How do you bind a surface that is both greasy and acidic? On the immunity protein Imm2 from Streptomyces, our site mixed leucines and phenylalanines with aspartates and glutamates, and covering the first kind risks stripping water from the second.

Here is the target: MPVYSSLTRALAEALLDILWFIDGSEDEQMDPDDAVKLLEGVALLVNKLSSDQRNELINLLGTMAEAEADSARREILEGFPEGFGLLEGAV

And here is the starting binder, a nanobody: QVQLQESGGGLVQAGGSLRLSCAASGNISGIILMGWYRQAPGKEREFVAGIIWNGGTFYADSVKGRFTISRDNAKNTVYLQMNSLKPEDTAVYYCAVLIVNVDTGSAITTYWGQGTQVTVSS

The two are predicted to dock like this:
């Protein structure tokens, strides 16, 4: 019986669910001001990660994307590193 | 530093259309949201439309069905197609881009365009 491979993986799955909800794929769109505030909060948290933590997150999101059967959810995972500036350290 | 170049505003008769564009350039680590706010004389700035990093779109209720936001990822450019314009759409429209700045540990930075006047006459 599978469990998440780590607490970090479980929390990243929860983050994905929140981002999916913000995307507004249902009938009702989230209040845009609330969505902006939530996205700002996620970005602030990501901005506080060390280089090692950023690399760990990038790798984890990649693994999650490979396992994701839903194409819309996969696009969230695949786009997150670039959108939230995780790839900046490549310089 | 990031620079925004806006274009597309002007004077149009009610029922007409305009297309706004906003191109972001410079040292950009990531773009979380690109979009438009507007401010009519004597009113507070209000959200109009936005597109987030994964392509999701948001619209104010007052413009839903009439305005369409889109993005050219290769050019970091956002467009706002405004159809069926009404006099109450008259405002200065500001491009806004929410950008992650990760090199200093500082918070997210919102960059604003200079503003583009849209005037809808009856």
């Amino acid at each position: 019986m599978p469990v998440y491979s780590s607490l970090t993986r479980a929390l990243a799955e929860a983050l994905l669910d929140i981002l999916w909800f913000i995307d507004g794929s249902e009938d009702e769109q989230m209040d845009p001001d609330d969505a902006v505030k939530l996205l700002e909060g996620v970005a602030l948290l990501v901005n506080k990660l060390s280089s090692d933590q950023r690399n760990e997150l990038i790798n984890l999101l990649g693994t999650m994307a490979e396992a994701e059967a839903d194409s819309a959810r996969r696009e969230i995972l695949e786009g997150f590193p670039e959108g939230f500036g995780l790839l900046e350290g490549a310089v | 530093q990031v620079q925004l170049q806006e274009s597309g505003g002007g004077l149009v008769q009610a029922g007409g259309s305009l297309r706004l564009s906003c191109a972001a350039s410079g040292n950009i680590s990531g773009i979380i949201l690109m979009g438009w706010y507007r401010q009519a004389p004597g009113k507070e700035r209000e959200f109009v439309a936005g597109i987030i990093w994964n392509g999701g779109t948001f619209y104010a209720d007052s413009v839903k069905g009439r305005f369409t936001i889109s993005r050219d990822n290769a050019k970091n450019t956002v467009y706002l197609q405004m159809n069926s314009l009404k006099p109450e759409d008259t405002a200065v429209y500001y491009c806004a881009v929410l950008i992650v700045n990760v090199d200093t540990g500082s918070a997210i930075t919102t960059y604003w365009g200079q503003g583009t006047q849209v005037t809808v006459s009856s």

Every verdict on binding here came from evaluating predicted structures, so both structures and outcomes were computed, not measured. Numbering runs sequentially along each chain, without an antibody scheme. Each substitution was made in the binder, on the best design so far.

The first design carried T57L in CDR2, where threonine had only grazed the target's Gln29. Predicted binding moved neither up nor down, and threonine stayed. Leucine also just grazed Gln29, suggesting that this position offered little to grip.

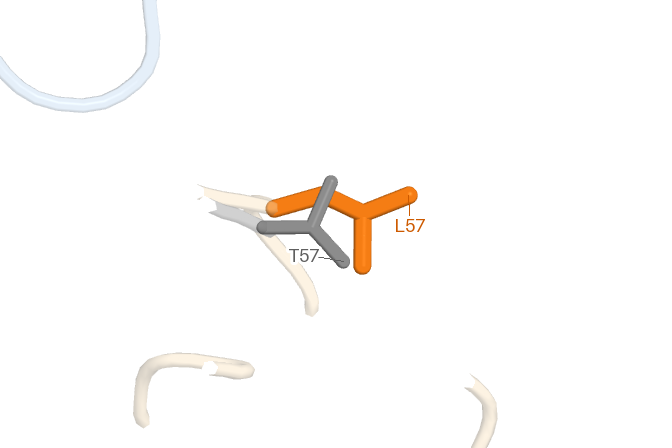
T57L, with the old side chain gray and the new one orange; target residues, blue in the close-ups, are too distant to appear here. In every panel, a dashed line is a polar contact in that particular model; the text follows the consensus of the predictions, so the two can differ.

Next door, F58L replaced a ring that lay against the target's Ile22, Gln29, Pro32 and Ala35. With it, the binder was expected to bind more tightly, and the substitution was kept. Leucine touched only Gln29 and Ala35, and the backbone hydrogen bond between binder Ile31 and target Gly83 disappeared, so the contacts did not explain the gain.

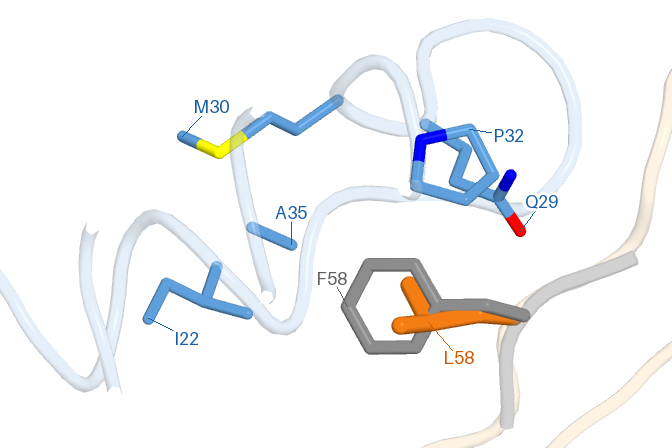
F58L beside target Ile22, Gln29, Met30, Pro32 and Ala35.

In CDR1, S29R changed a serine that rested on the target's Glu88. Introducing it increased predicted affinity, and it was carried forward. Arginine merely brushed the target's Glu82, Glu88 and neighboring tail residues, but binder Ile28 gained packing and a backbone hydrogen bond with target Val91, and the Ile31 bond returned. A positive charge near this acidic stretch may have helped the loop settle.

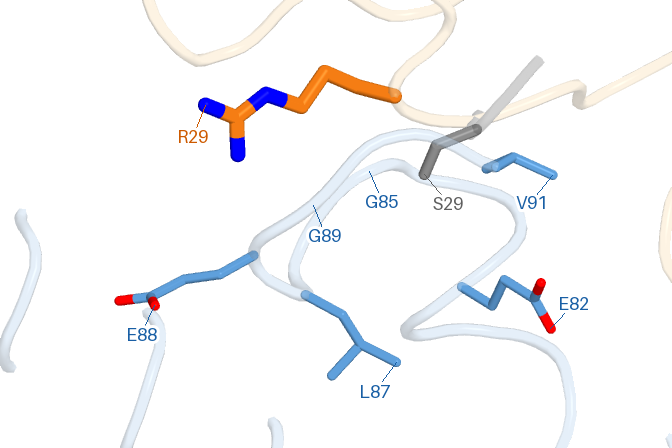
S29R among target Glu82, Gly85, Leu87, Glu88, Gly89 and Val91.

I31G removed the side chain from the CDR1 residue whose backbone bonded to target Gly83. Once it was made, the modelled grip was looser than in the best design so far, and isoleucine stayed. That bond vanished, as did binder Ile28's hold on Val91. Glycine can make the same backbone bond, so its flexibility was probably to blame.

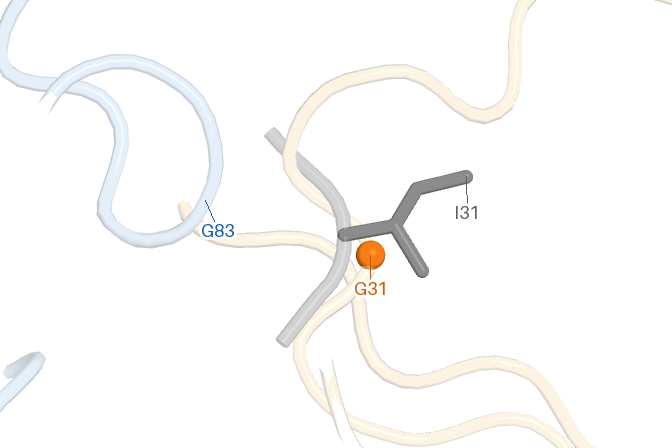
I31G next to target Gly83.

R29K exchanged the arginine skimming the target's tail for another cation. With lysine in place, the binder was predicted to match the best design so far, and arginine remained. Lysine formed a salt bridge with target Glu88 and a hydrogen bond to the Gly85 backbone, but sat near the target's positive Arg54, while binder Ile28 lost its packing. Gains and costs may have cancelled.

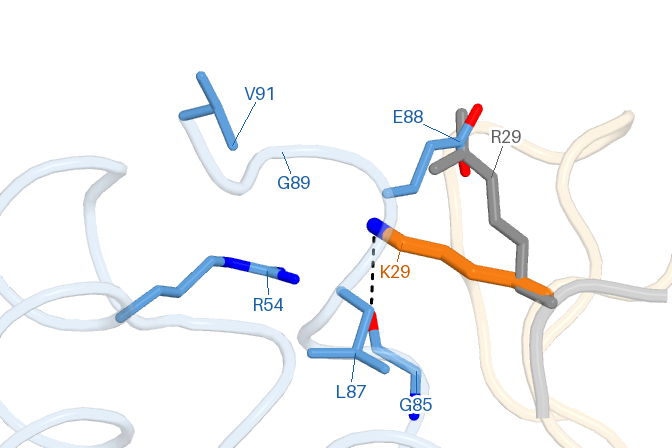
R29K with target Arg54, Gly85, Leu87, Glu88, Gly89 and Val91.

In CDR2, N54K replaced an asparagine that hydrogen-bonded to the target's Asp23 and touched Ile76. The binder ended up far worse in predicted binding, and lysine was dropped. It did form a salt bridge with Asp23, yet CDR1 lost its backbone bonds to target Gly83 and Val91. Accommodating the long side chain perhaps shifted the whole binder.

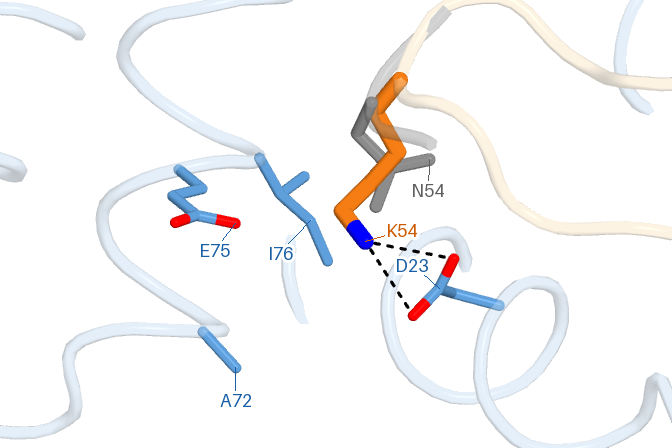
N54K near target Asp23, Ala72, Glu75 and Ile76.

I32G took away a CDR1 side chain nestled against the target's Leu39 and Phe84. Computed binding went sharply downward, and isoleucine was retained. No reliable pose emerged, so we can only infer that the loop lost hydrophobic contact, rigidity or both.

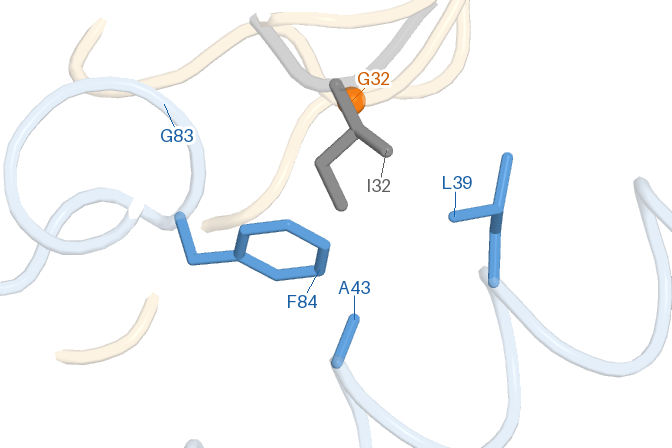
I32G with target Leu39, Ala43, Gly83 and Phe84.

G30F put a ring where a CDR1 glycine had lightly touched the target's Glu82, Gly83, Gly85 and Val91. With it, the binder was expected to bind far less tightly, so glycine stayed. The complex could not be placed with confidence. Possibly the ring had no room, or the loop needed a backbone shape that favors glycine.

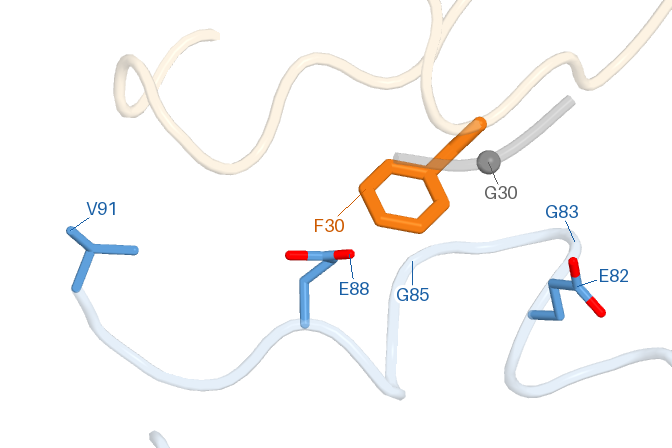
G30F with target Glu82, Gly83, Gly85, Glu88 and Val91.

Over in CDR3, S106R changed a serine that scarcely reached the target's Asn47. Introducing it left predicted affinity about unchanged, and it was not kept. Arginine leaned on Asn47 and bonded to the target's Gly85 backbone, but also lay against target Arg54, where repulsion may have offset those gains.

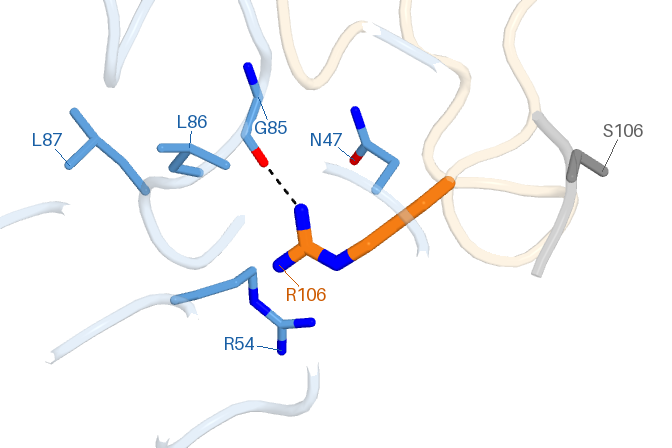
S106R, with the old binder laid onto the new pose, near target Asn47, Arg54, Gly85, Leu86 and Leu87.

R29M swapped the arginine beside the target's acidic tail for a long, neutral side chain. Once it was made, the binder was predicted to grip more loosely, and arginine again stayed. Methionine rested on target Glu88, but binder Ile28 let go of Val91. Since lysine had matched arginine while serine and methionine fell short, charge seemed to matter more than length.

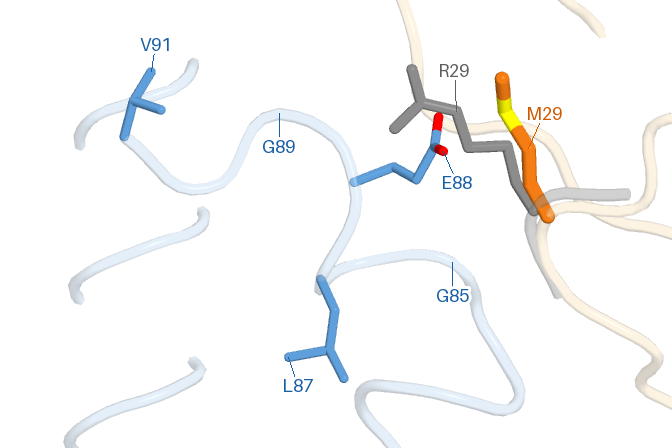
R29M beside target Gly85, Leu87, Glu88, Gly89 and Val91.

N54S shortened the CDR2 asparagine that met the target's Asp23 and Ile76. With serine in place, the binder outperformed the best design so far in the prediction and replaced it. Serine kept the hydrogen bond to Asp23 and lay against both Glu75 and Ile76. A compact hydrogen-bond donor apparently fitted this spot better.

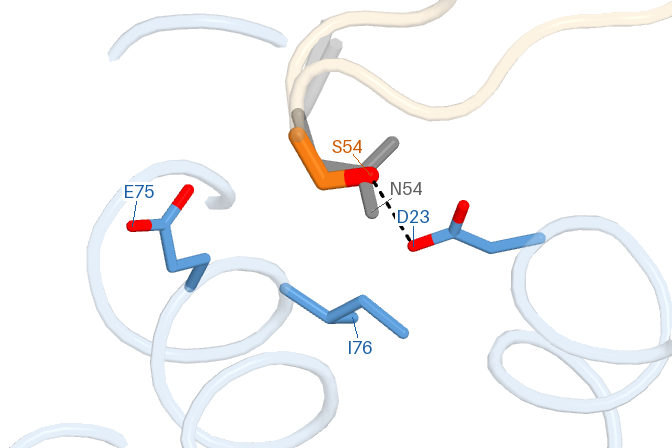
N54S with target Asp23, Glu75 and Ile76.

S54G then removed that serine's side chain, including the hydroxyl facing target Asp23. The binder ended up binding worse in the model, so serine stayed. Glycine lost the hydrogen bond and hardly reached Glu75 or Ile76, suggesting that smallness alone was not enough.

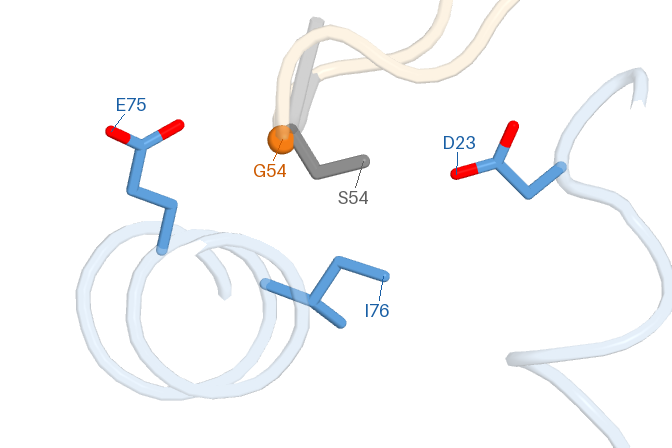
S54G with target Asp23, Glu75 and Ile76.

W53S replaced a CDR2 tryptophan that sat among the target's Leu19, Leu39, Ile76, Gly79, Phe80 and Phe84 and hydrogen-bonded to the Ile76 backbone. Predicted binding fell steeply, and the design was discarded. There was no trustworthy pose to inspect, but a small polar side chain would presumably have left this hydrophobic pocket empty.

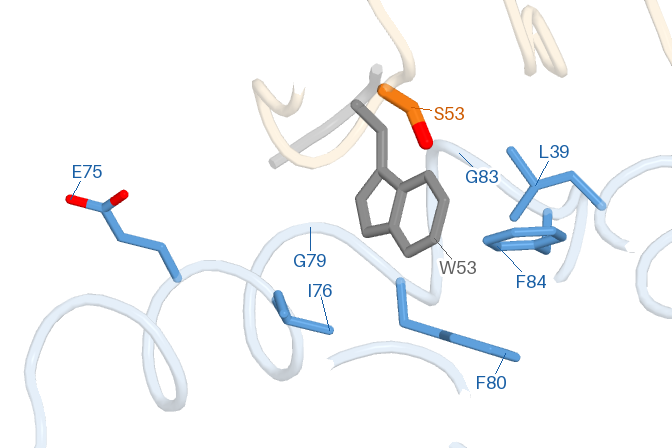
W53S among target Leu39, Glu75, Ile76, Gly79, Phe80, Gly83 and Phe84.

V102I enlarged a CDR3 valine that by then had no consistent contact with the target. With it, the binder was expected to bind about as tightly, and valine remained. Isoleucine found no lasting partner either, which probably explained the indifference.

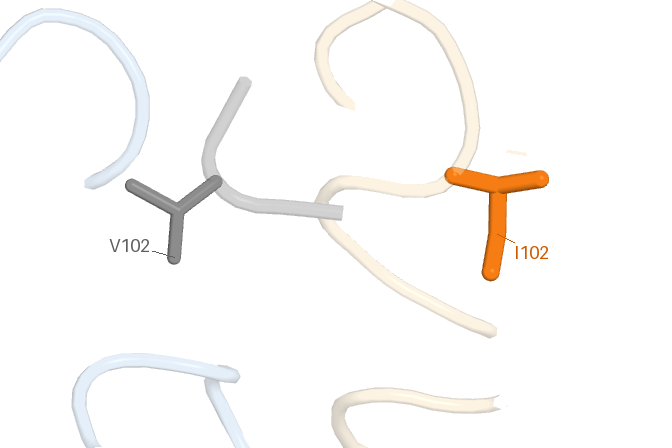
V102I, with the old binder laid onto the new pose and no target residue near enough to draw.

W53F put a smaller aromatic in place of the tryptophan in the pocket around target Leu39, Phe80 and Phe84. Introducing it increased computed affinity, and it was kept. Phenylalanine gave up target Leu19 and the hydrogen bond but held the rest of the pocket. Meanwhile, binder Ile52 gained contact with target Leu39, and binder Ala107 with target Leu44 and Asn47. The smaller ring may have filled the pocket while letting its neighbors sit closer.

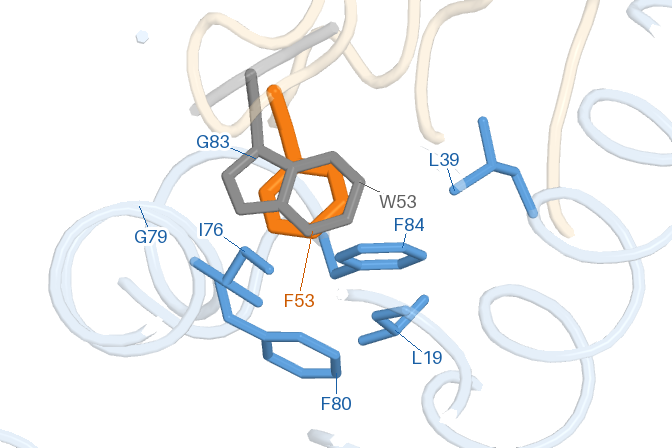
W53F among target Leu19, Leu39, Ile76, Gly79, Phe80, Gly83 and Phe84.

I28F altered the CDR1 residue that held target Val91 through packing and a backbone bond. With it in place, the binder was predicted to match the best design so far, and isoleucine stayed. Phenylalanine made no stable contact, so the hold on Val91 appeared dispensable here, a caution against blaming earlier setbacks on its loss alone.

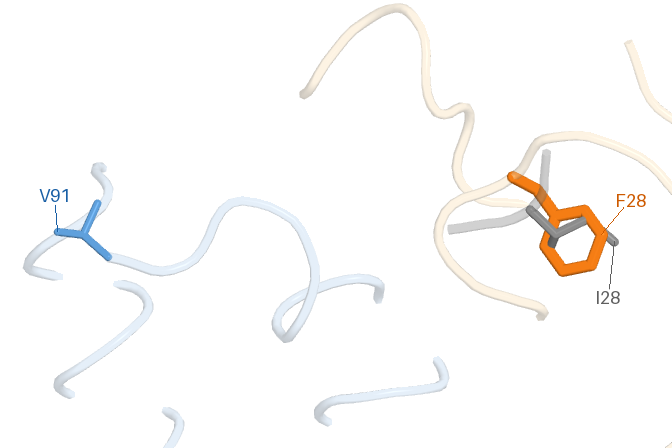
I28F next to target Val91.

V102I was tried again, now alongside binder Phe53, with the valine still lacking a steady partner. The binder ended up with about the same predicted binding, and the substitution was left out. Isoleucine brushed the target's Asn47, Arg54 and Gly85, probably too lightly to matter.

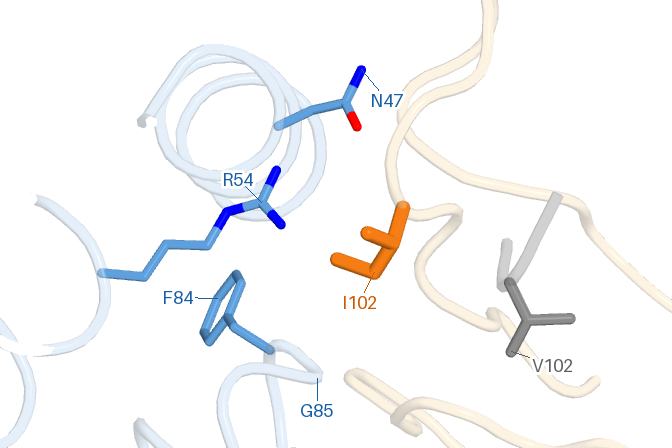
V102I, with the old binder laid onto the new pose, near target Asn47, Arg54, Phe84 and Gly85.

The best design overall thus carried S29R/W53F/N54S/F58L. Its interface was modelled with confidence, and it was predicted to bind far better than the starting nanobody.

Here is its sequence: QVQLQESGGGLVQAGGSLRLSCAASGNIRGIILMGWYRQAPGKEREFVAGIIFSGGTLYADSVKGRFTISRDNAKNTVYLQMNSLKPEDTAVYYCAVLIVNVDTGSAITTYWGQGTQVTVSS

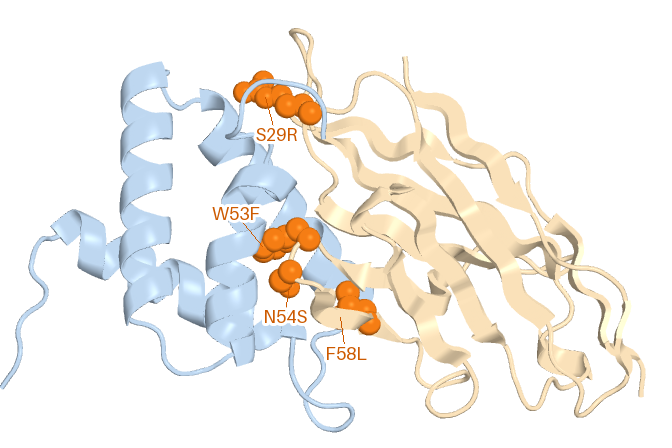
The whole final complex, with the target pale blue, the binder pale orange and the side chains that differ from the start as orange spheres.

So what did Imm2 want from a binder? At the center, the predictions favored hydrophobic cover for the target's Leu39 and Phe84, supplied by binder Ile32 and an aromatic at position 53, with phenylalanine preferred to tryptophan. At the acidic edges, they favored a small hydrogen-bond donor at binder position 54, facing target Asp23, and a positive charge at position 29, near the target's tail. They also favored leucine over phenylalanine at 58, and a CDR1 that kept Gly30 and Ile31 beside target Gly83. In CDR3, Val100, Ala107 and Ile108 added packing but were never varied.

The predictions argued against stripping the side chains at binder positions 31, 32 or 54, shrinking 53 to serine, or putting a large ring at 30 or lysine at 54. And they did not reward new contacts for their own sake: even a salt bridge could accompany weaker predicted binding when the rest of the interface gave way.